Client: The target is a DNA-binding protein from Sphingobacteriaceae.

Target sequence: MRKLFLFLLFLSAGYIAKSQTMVLAKDAAQYVGKTVTICDSVYSTKALDKLTLINLGGAFPKELITVVINKEDLGKFTSEPSSMYIGNNICVTGLVSEFKGKPQIVITDPKQIVVK

Starting antibody Fv: VH: QVQLTESGPGLVAPSQSLSITCTVSGFSDNSNIVHWVRQPPGKGLEWLVVIWSNGITNYNSALKSRLSISKDNSKSQVFLKMNSLQTDDTAMYYCARESNEMYWGQGTTLTVSS VL: DIELTQSPATLSVTPGDSVSLSCRASQSILKNLHWYQQKSHESPRLLIKYGSQSISGIPSRFSGSGSGTDFTLSINSVETEDFGMYFCQQDFLAPATFGGGTKLEIK

Folding the sequences together gives this model.
């Protein structure tokens, strides 16, 4: 059930061709369920056993939005994403979702992050 | 001061195995992201493998069947192994430690010859 | 694997000349292109990251531009210590790859 729901949301995001809704990190919570582009600085990162967290707009616990990379997608990156992006200004494009009341974007592909 | 030192056998016969050690010093922690890169004489650079701070590895796909990488964080050492050496594996082998910058070792030469 | 093609293979110049070195990727790598210098008998040295970002300790005469597939390293007023090899490298998708290099040599 939840896997099918995530699959359908991903397909919906794929149909938004040419539209890149630019959203400020501070406003991300208003866009849960929508595909957006958010640009901000990476203030902290954390590499956990099952995923990597990349925090934008503030260091944990004051981040405005978190980019999440699940372990199964890490092999697509040439190096550890927590090292690659820390201290950089980046733009992330993806579906805004919510985890424990906080906005996040789960990415599955390095092309969803651009270093500015 | 950050230093990386490669240590290897220098000369190896075809079909044998290579084992090279990278020792990393001058960083405040022992959790290292280390790349191996080789350069055949007079030629360009070829990326081989990375080992992440958490042990995840990513290999050059053309060489994956012959390469392995491991590390000992307590000694700040990273180990590269390559099996089934051939003469075209002759190269300078570099390790490089990733942080906000890339810190390179001086390299160690491997010659594969009868 | 993403192929990087550098041109020219060799660039002969006089100190004081300004030069541009080209790197072309086989597919878009966004801004994930980095430039390295390698002098004879030395290890590679990072000059420019992410297409155009400066590196602490690198002379300001080095600059980078481009995104997508076409990237340029510019050296304004080449100095004698600048002669050597220059490589581009991508880290957009695994595996990381290098270009074949451009040799900058004295005319």
């Amino acid at each position: 059930m939840r896997k099918l729901f995530l699959f359908l949301l991903f397909l919906s995001a794929g149909y938004i061709a040419k539209s890149q809704t630019m959203v400020l990190a501070k406003d991300a919570a208003q866009y849960v369920g929508k595909t957006v582009t958010i640009c901000d600085s990476v203030y902290s990162t954390k590499a956990l056993d099952k995923l990597t967290l990349i925090n934008l707009g503030g260091a944990f616990p004051k981040e405005l939005i978190t980019v999440v990379i699940n372990k199964e997608d890490l092999g697509k990156f040439t190096s550890e994403p927590s090292s690659m992006y820390i201290g950089n200004n980046i733009c992330v494009t993806g579906l805004v979702s919510e985890f424990k009341g906080k906005p996040q974007i789960v990415i599955t592909d390095p092309k969803q992050i651009v270093v500015k | 001061q950050v230093q990386l030192t490669e240590s290897g056998p220098g000369l190896v016969a075809p079909s044998q195995s290579l084992s090279i050690t990278c020792t990393v010093s001058g960083f405040s922690d022992n959790s290292n992201i280390v790349h191996w890169v080789r350069q055949p004489p007079g030629k360009g650079l070829e990326w081989l493998v990375v080992i992440w701070s958490n042990g995840i590895t990513n290999y050059n796909s053309a060489l994956k069947s012959r390469l392995s990488i491991s590390k000992d964080n307590s000694k700040s050492q990273v180990f590269l192994k390559m099996n089934s050496l051939q003469t075209d594996d002759t190269a300078m082998y570099y390790c490089a430690r990733e942080s906000n910058e890339m810190y390179w070792g001086q390299g160690t030469t491997l010659t594969v010859s009868s | 694997d993403i192929e990087l093609t550098q041109s020219p293979a060799t660039l002969s110049v006089t100190p004081g000349d300004s030069v541009s070195l080209s790197c072309r990727a086989s597919q878009s790598i966004l801004k994930n292109l980095h430039w390295y210098q390698q002098k004879s008998h030395e290890s590679p040295r990072l000059l420019i990251k992410y297409g155009s970002q400066s590196i602490s300790g690198i002379p300001s005469r080095f600059s980078g531009s481009g995104s997508g597939t076409d990237f340029t390293l510019s050296i304004n007023s080449v100095e004698t210590e600048d002669f050597g090899m220059y490589f581009c490298q991508q880290d957009f998708l695994a595996p990381a790859t290098f270009g074949g290099g451009t040799k900058l040599e004295i005319k």

Consultant: All structures and outcomes here are computed, with each effect judged by comparing predicted interfaces rather than by measurement.

Client: Numbering each chain sequentially, the first round is VH W52F. The tryptophan lies against target L74, S79, E80 and P81. What happens?

Consultant: The modelled interaction gets stronger, so F52 stays. It gives up target P81 and reaches F77 while keeping the rest. The smaller ring may settle more easily against this stretch.

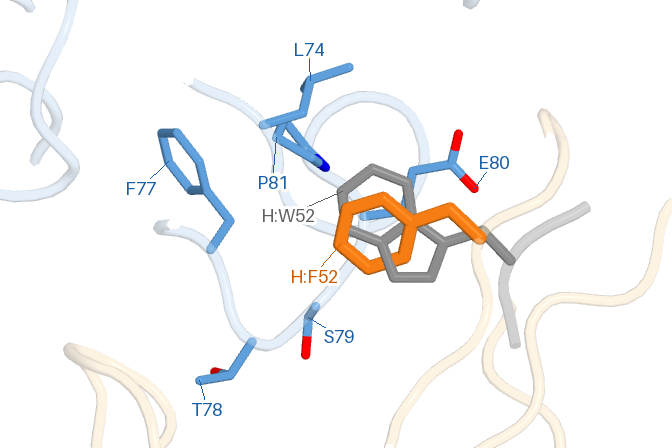
VH W52F, with the old side chain gray, the new one orange and target residues, including L74, F77 and E80, blue. Only one of the repeated predictions is pictured each time, with dashes for its possible hydrogen bonds; a bond that most other predictions lack is treated as absent in the text.

Client: What about VL A94H in CDR-L3, where alanine only grazes target K76 and T78?

Consultant: This strengthens the modelled interaction and is kept. Histidine brushes target G75 through T78, but such light contacts don't clearly explain the gain.

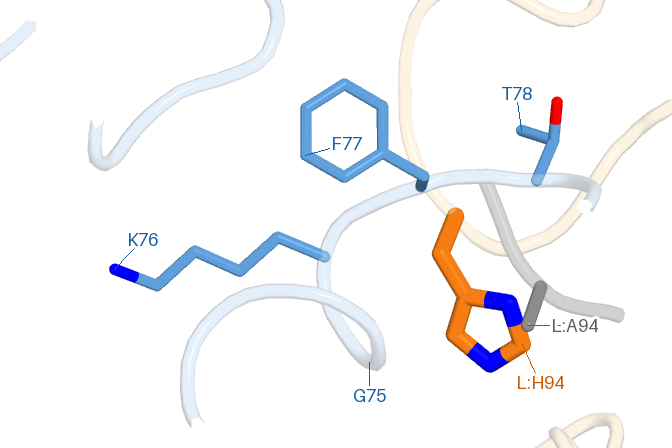
VL A94H beside target G75, K76, F77 and T78.

Client: VH V50 sits just within reach of target T78 and S79. How does V50L fare?

Consultant: The modelled interaction gets much weaker, with no reliable binding pose, so valine stays. There may be no room for a longer side chain.

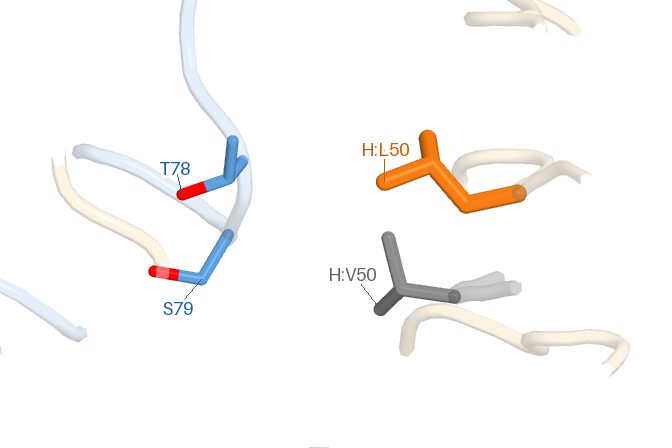
VH V50L beside target T78 and S79.

Client: And VL L30E+P95A? The leucine rests on target V114, and the proline skims T78.

Consultant: The pair greatly weakens the modelled interaction and is dropped. No dependable pose emerges. A charge beside valine could be costly, as could losing proline's hold on the loop's shape.

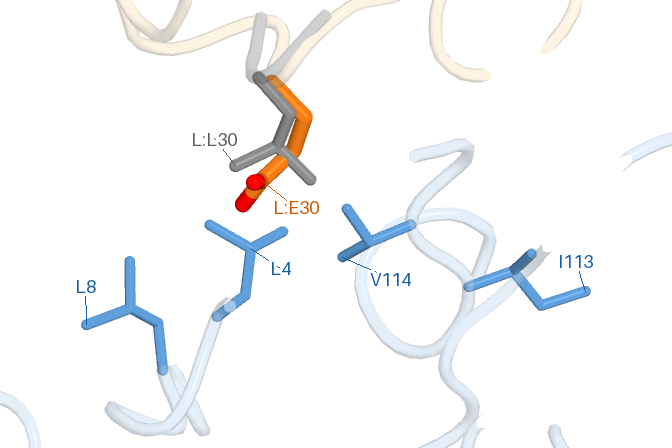
VL L30E laid onto the earlier design's pose, near target I113 and V114.

Client: VH F52 now contacts target S79 and E80. What does F52L do?

Consultant: It makes the modelled interaction much weaker and the pose uncertain, so F52 remains. Leucine is also hydrophobic, which suggests that the flat ring's shape matters.

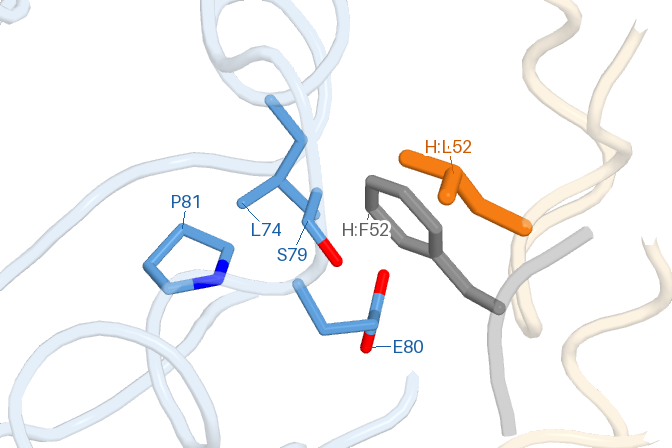
VH F52L with target L74, S79, E80 and P81.

Client: Take VL L30K+Y50E. L30 touches target V114, while Y50 hydrogen-bonds to the backbone of target M84 and leans on V115.

Consultant: The modelled interaction weakens sharply, and neither is kept. The complex cannot be placed with confidence. Both put charges near target valines, though either could be responsible.

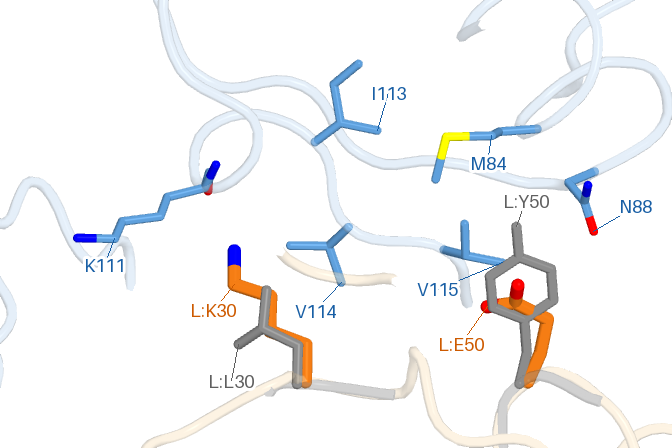
VL L30K+Y50E laid onto the earlier design's pose, near target M84, V114 and V115.

Client: What about VH S53D+S99R? S53 hydrogen-bonds to target E80 through both backbone and side chain, and S99 grazes target S83.

Consultant: The modelled interaction is about the same, so the best design so far stands. D53 keeps the backbone bond but brings a negative charge near target E80, while R99 still only grazes S83. The backbone bond may be the more important one.

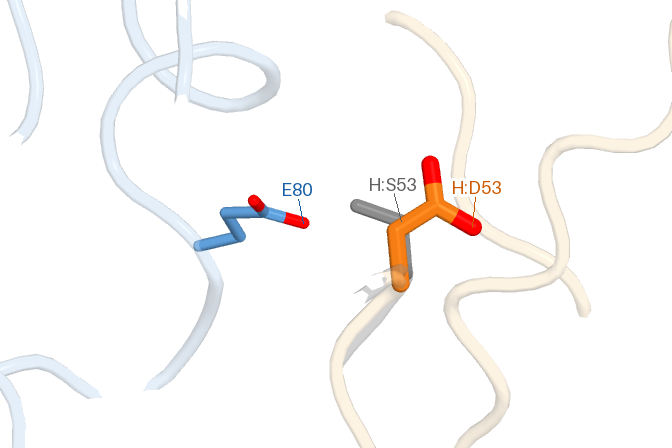
VH S53D beside target E80.

Client: VH S31, in CDR-H1, has no steady contact with the target. Does S31R change anything?

Consultant: The modelled interaction hardly moves, and serine stays. Arginine just reaches target A47, probably too peripheral a contact to matter.

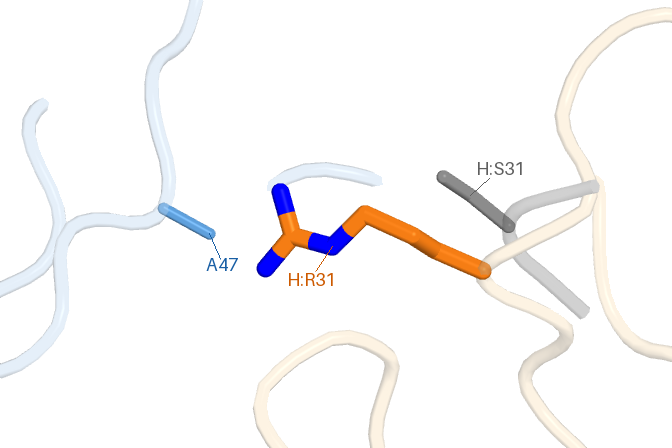
VH S31R near target A47.

Client: And VL K31R+F92L? The lysine lies against target K116, and the phenylalanine against target K111.

Consultant: The modelled interaction gets much stronger, and both carry forward. R31 hydrogen-bonds to the backbone of target V115, L92 covers target P110 as well as K111, and VL L30 shifts from target V114 to K111. Arginine's reach and leucine's fit may both help, but this round cannot separate them.

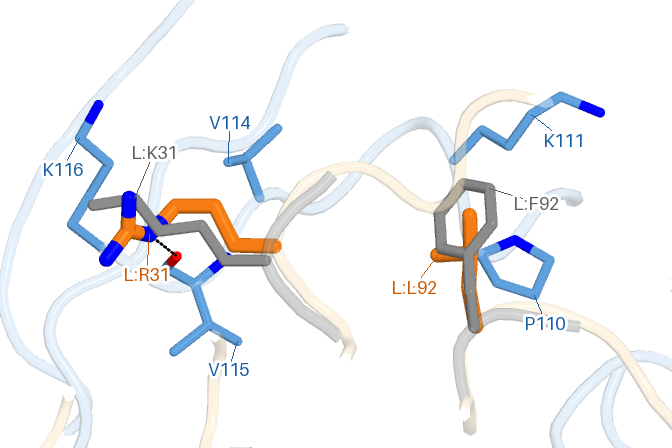
VL K31R+F92L with target P110, K111, V114, V115 and K116.

Client: Consider VH F52Y plus VL Q53Y. F52 contacts target L74, S79 and E80, and Q53 hydrogen-bonds to the backbone of target K116.

Consultant: A much weaker modelled interaction rules the pair out. With no trustworthy pose, I can only suggest that the added hydroxyl crowds VH 52 or that VL 53 loses its bond.

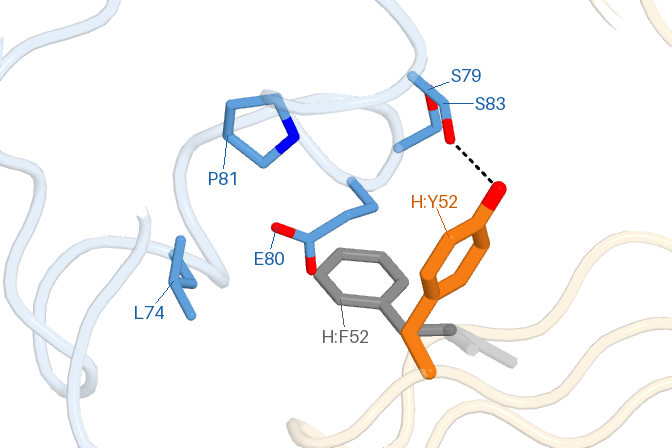
VH F52Y with target L74, S79, E80, P81 and S83.

Client: What about VL Y50K, replacing the tyrosine that bonds to target M84's backbone and touches V115?

Consultant: The modelled interaction holds about level, so tyrosine stays. Lysine keeps both contacts and adds target N88. Its long stem and terminal donor apparently substitute for the ring and hydroxyl.

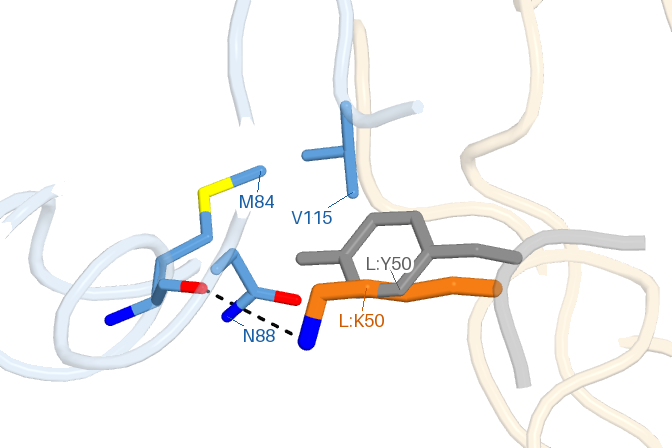
VL Y50K with target M84, N88 and V115.

Client: How about VH F52N plus VL D91Q? F52 spans target L74, S79 and E80, while D91 touches target T78 and bonds to it through its own backbone.

Consultant: The modelled interaction gets weaker, and both are discarded. N52 retains only target E80, and Q91 keeps the bond but loses the packing. Reduced coverage is a plausible cause, at either position.

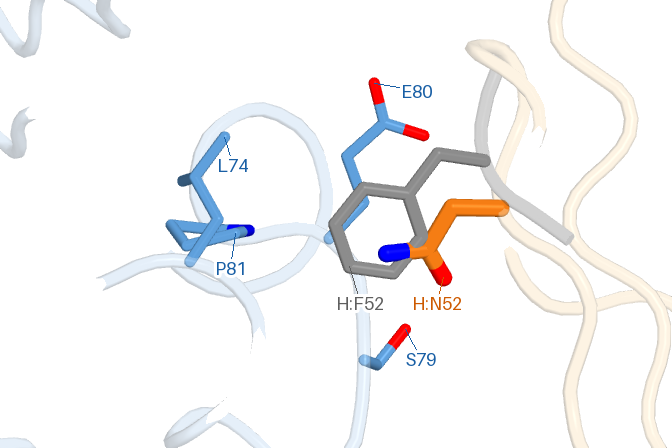
VH F52N with target L74, S79, E80 and P81.

Client: Now VL Y50D+L92Y. Y50 engages target M84 and V115, and L92 sits on target P110 and K111.

Consultant: These leave the modelled interaction far weaker, without a credible pose, and are set aside. Aspartate is short and cannot donate a bond to a backbone carbonyl, while tyrosine may be too bulky at 92.

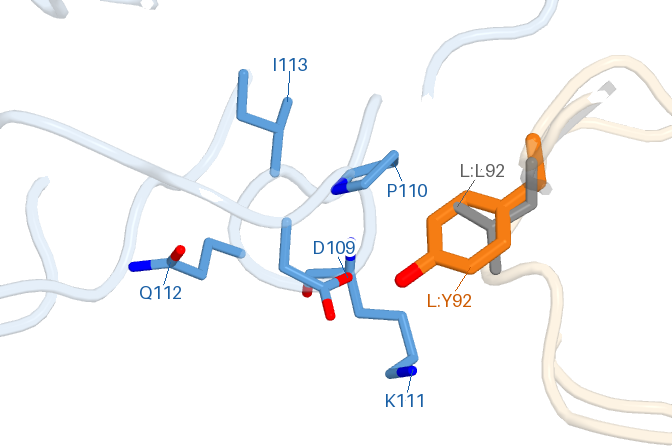
VL L92Y laid onto the earlier design's pose, near target D109, P110 and K111.

Client: What about VL L92F alone, changing that same leucine on target P110 and K111?

Consultant: The modelled interaction weakens, so leucine stays. Phenylalanine loses target P110, and VL L30 slips from target K111 back to V114. This isolates a benefit of L92, probably a closer fit against the proline.

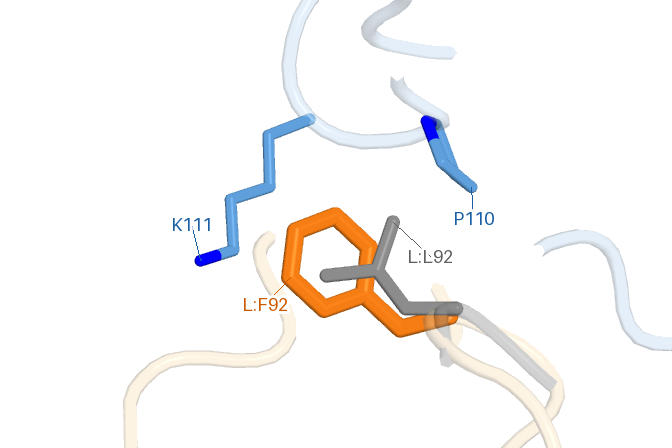
VL L92F beside target P110 and K111.

Client: Its neighbor VL L93 also rests on target P110. What does L93K do?

Consultant: It makes the modelled interaction far weaker and is not kept. No convincing pose remains. Target K76 and K111 are nearby, so charge repulsion is a possible cause.

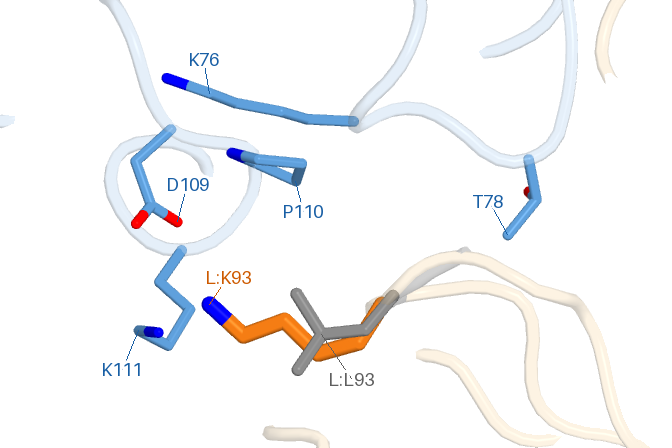
VL L93K laid onto the earlier design's pose, near target K76, P110 and K111.

Client: And VH S99D plus VL Y50N? S99 skims target S83, while Y50 bonds to target M84's backbone and touches V115.

Consultant: The modelled interaction comes out weaker, so neither carries forward. D99 still skims target S83. N50 keeps target V115 but loses the M84 bond, perhaps being too short, though the aspartate may share the blame.

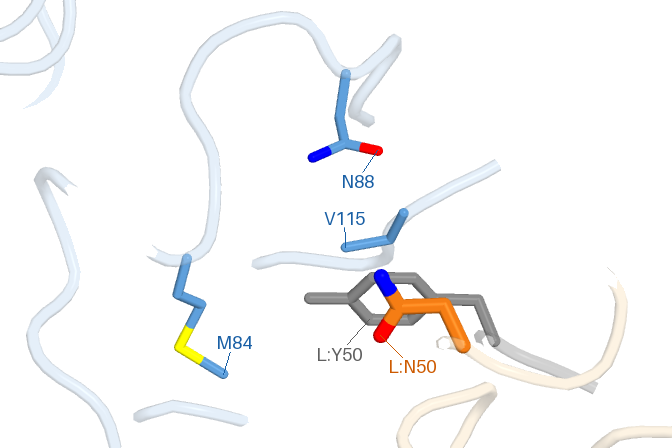
VL Y50N with target M84, N88 and V115.

Client: What of VL D91G+L93Y? D91 touches target T78 and bonds to it through its backbone, and L93 rests on target P110.

Consultant: Together they strengthen the modelled interaction and join the best design so far. G91 keeps the backbone bond, which needs no side chain. Y93 still covers target P110 and now also touches and hydrogen-bonds to D109. That added bond may help, but neither substitution is tested alone.

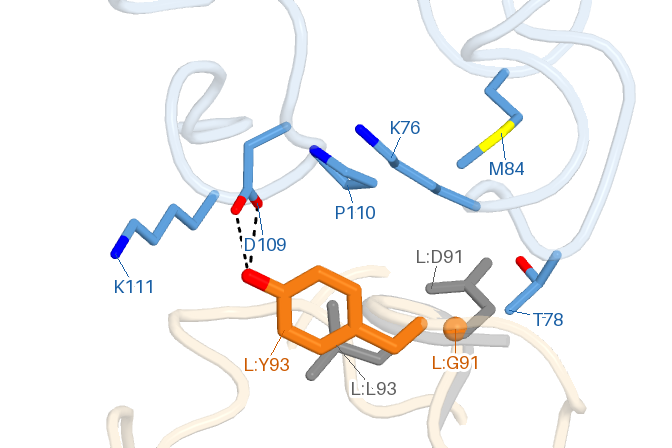
VL D91G+L93Y with target T78, D109 and P110.

Client: And VL Y93T+H94P? Y93 engages target D109 and P110, while H94 now lies against target K76 with a backbone-to-backbone hydrogen bond.

Consultant: The modelled interaction is essentially unchanged, so Y93 and H94 stay. T93 makes only glancing contacts and P94 loses the backbone bond, but the proline nestles against target K76, F77 and T78. That packing may offset the lost bonds.

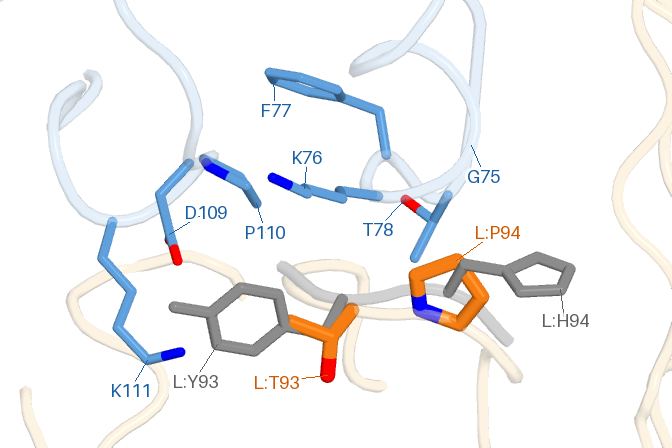
VL Y93T+H94P with target K76, F77, T78, D109 and P110.

Client: Which design is best overall?

Consultant: The one carrying VH W52F and VL K31R+D91G+F92L+L93Y+A94H. Its modelled interaction is much stronger than the starting design's, and its interface is confidently predicted.

Final sequences: VH: QVQLTESGPGLVAPSQSLSITCTVSGFSDNSNIVHWVRQPPGKGLEWLVVIFSNGITNYNSALKSRLSISKDNSKSQVFLKMNSLQTDDTAMYYCARESNEMYWGQGTTLTVSS VL: DIELTQSPATLSVTPGDSVSLSCRASQSILRNLHWYQQKSHESPRLLIKYGSQSISGIPSRFSGSGSGTDFTLSINSVETEDFGMYFCQQGLYHPATFGGGTKLEIK

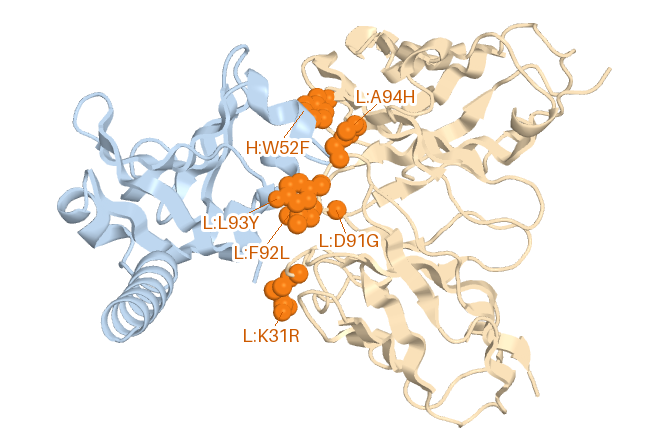
The whole final complex, with the target pale blue, the binder pale orange and side chains that differ from the start as orange spheres.

Client: What does this target want from a binder?

Consultant: The predictions favor covering two patches. Along target L74 to S83, they favor phenylalanine at VH 52 and valine over leucine at VH 50. Polar VH H35, S53, N58 and E98 supply hydrogen bonds there, as do the backbones of VL 91 and 94, where histidine does better than alanine.

From target D109 to K116, they favor leucine at VL 92. The best design also has leucine at VL 30, arginine at VL 31 reaching the target backbone, and tyrosine at VL 93, although threonine with proline at 94 does about as well. VL 50 appears to need a long hydrogen-bond donor, tyrosine or lysine, to reach target M84.

The predictions argue against leucine at VH 52, phenylalanine at VL 92 and lysine at VL 93. Charges at VL 30 and acids at VL 50 also look risky, though they appear only in paired substitutions.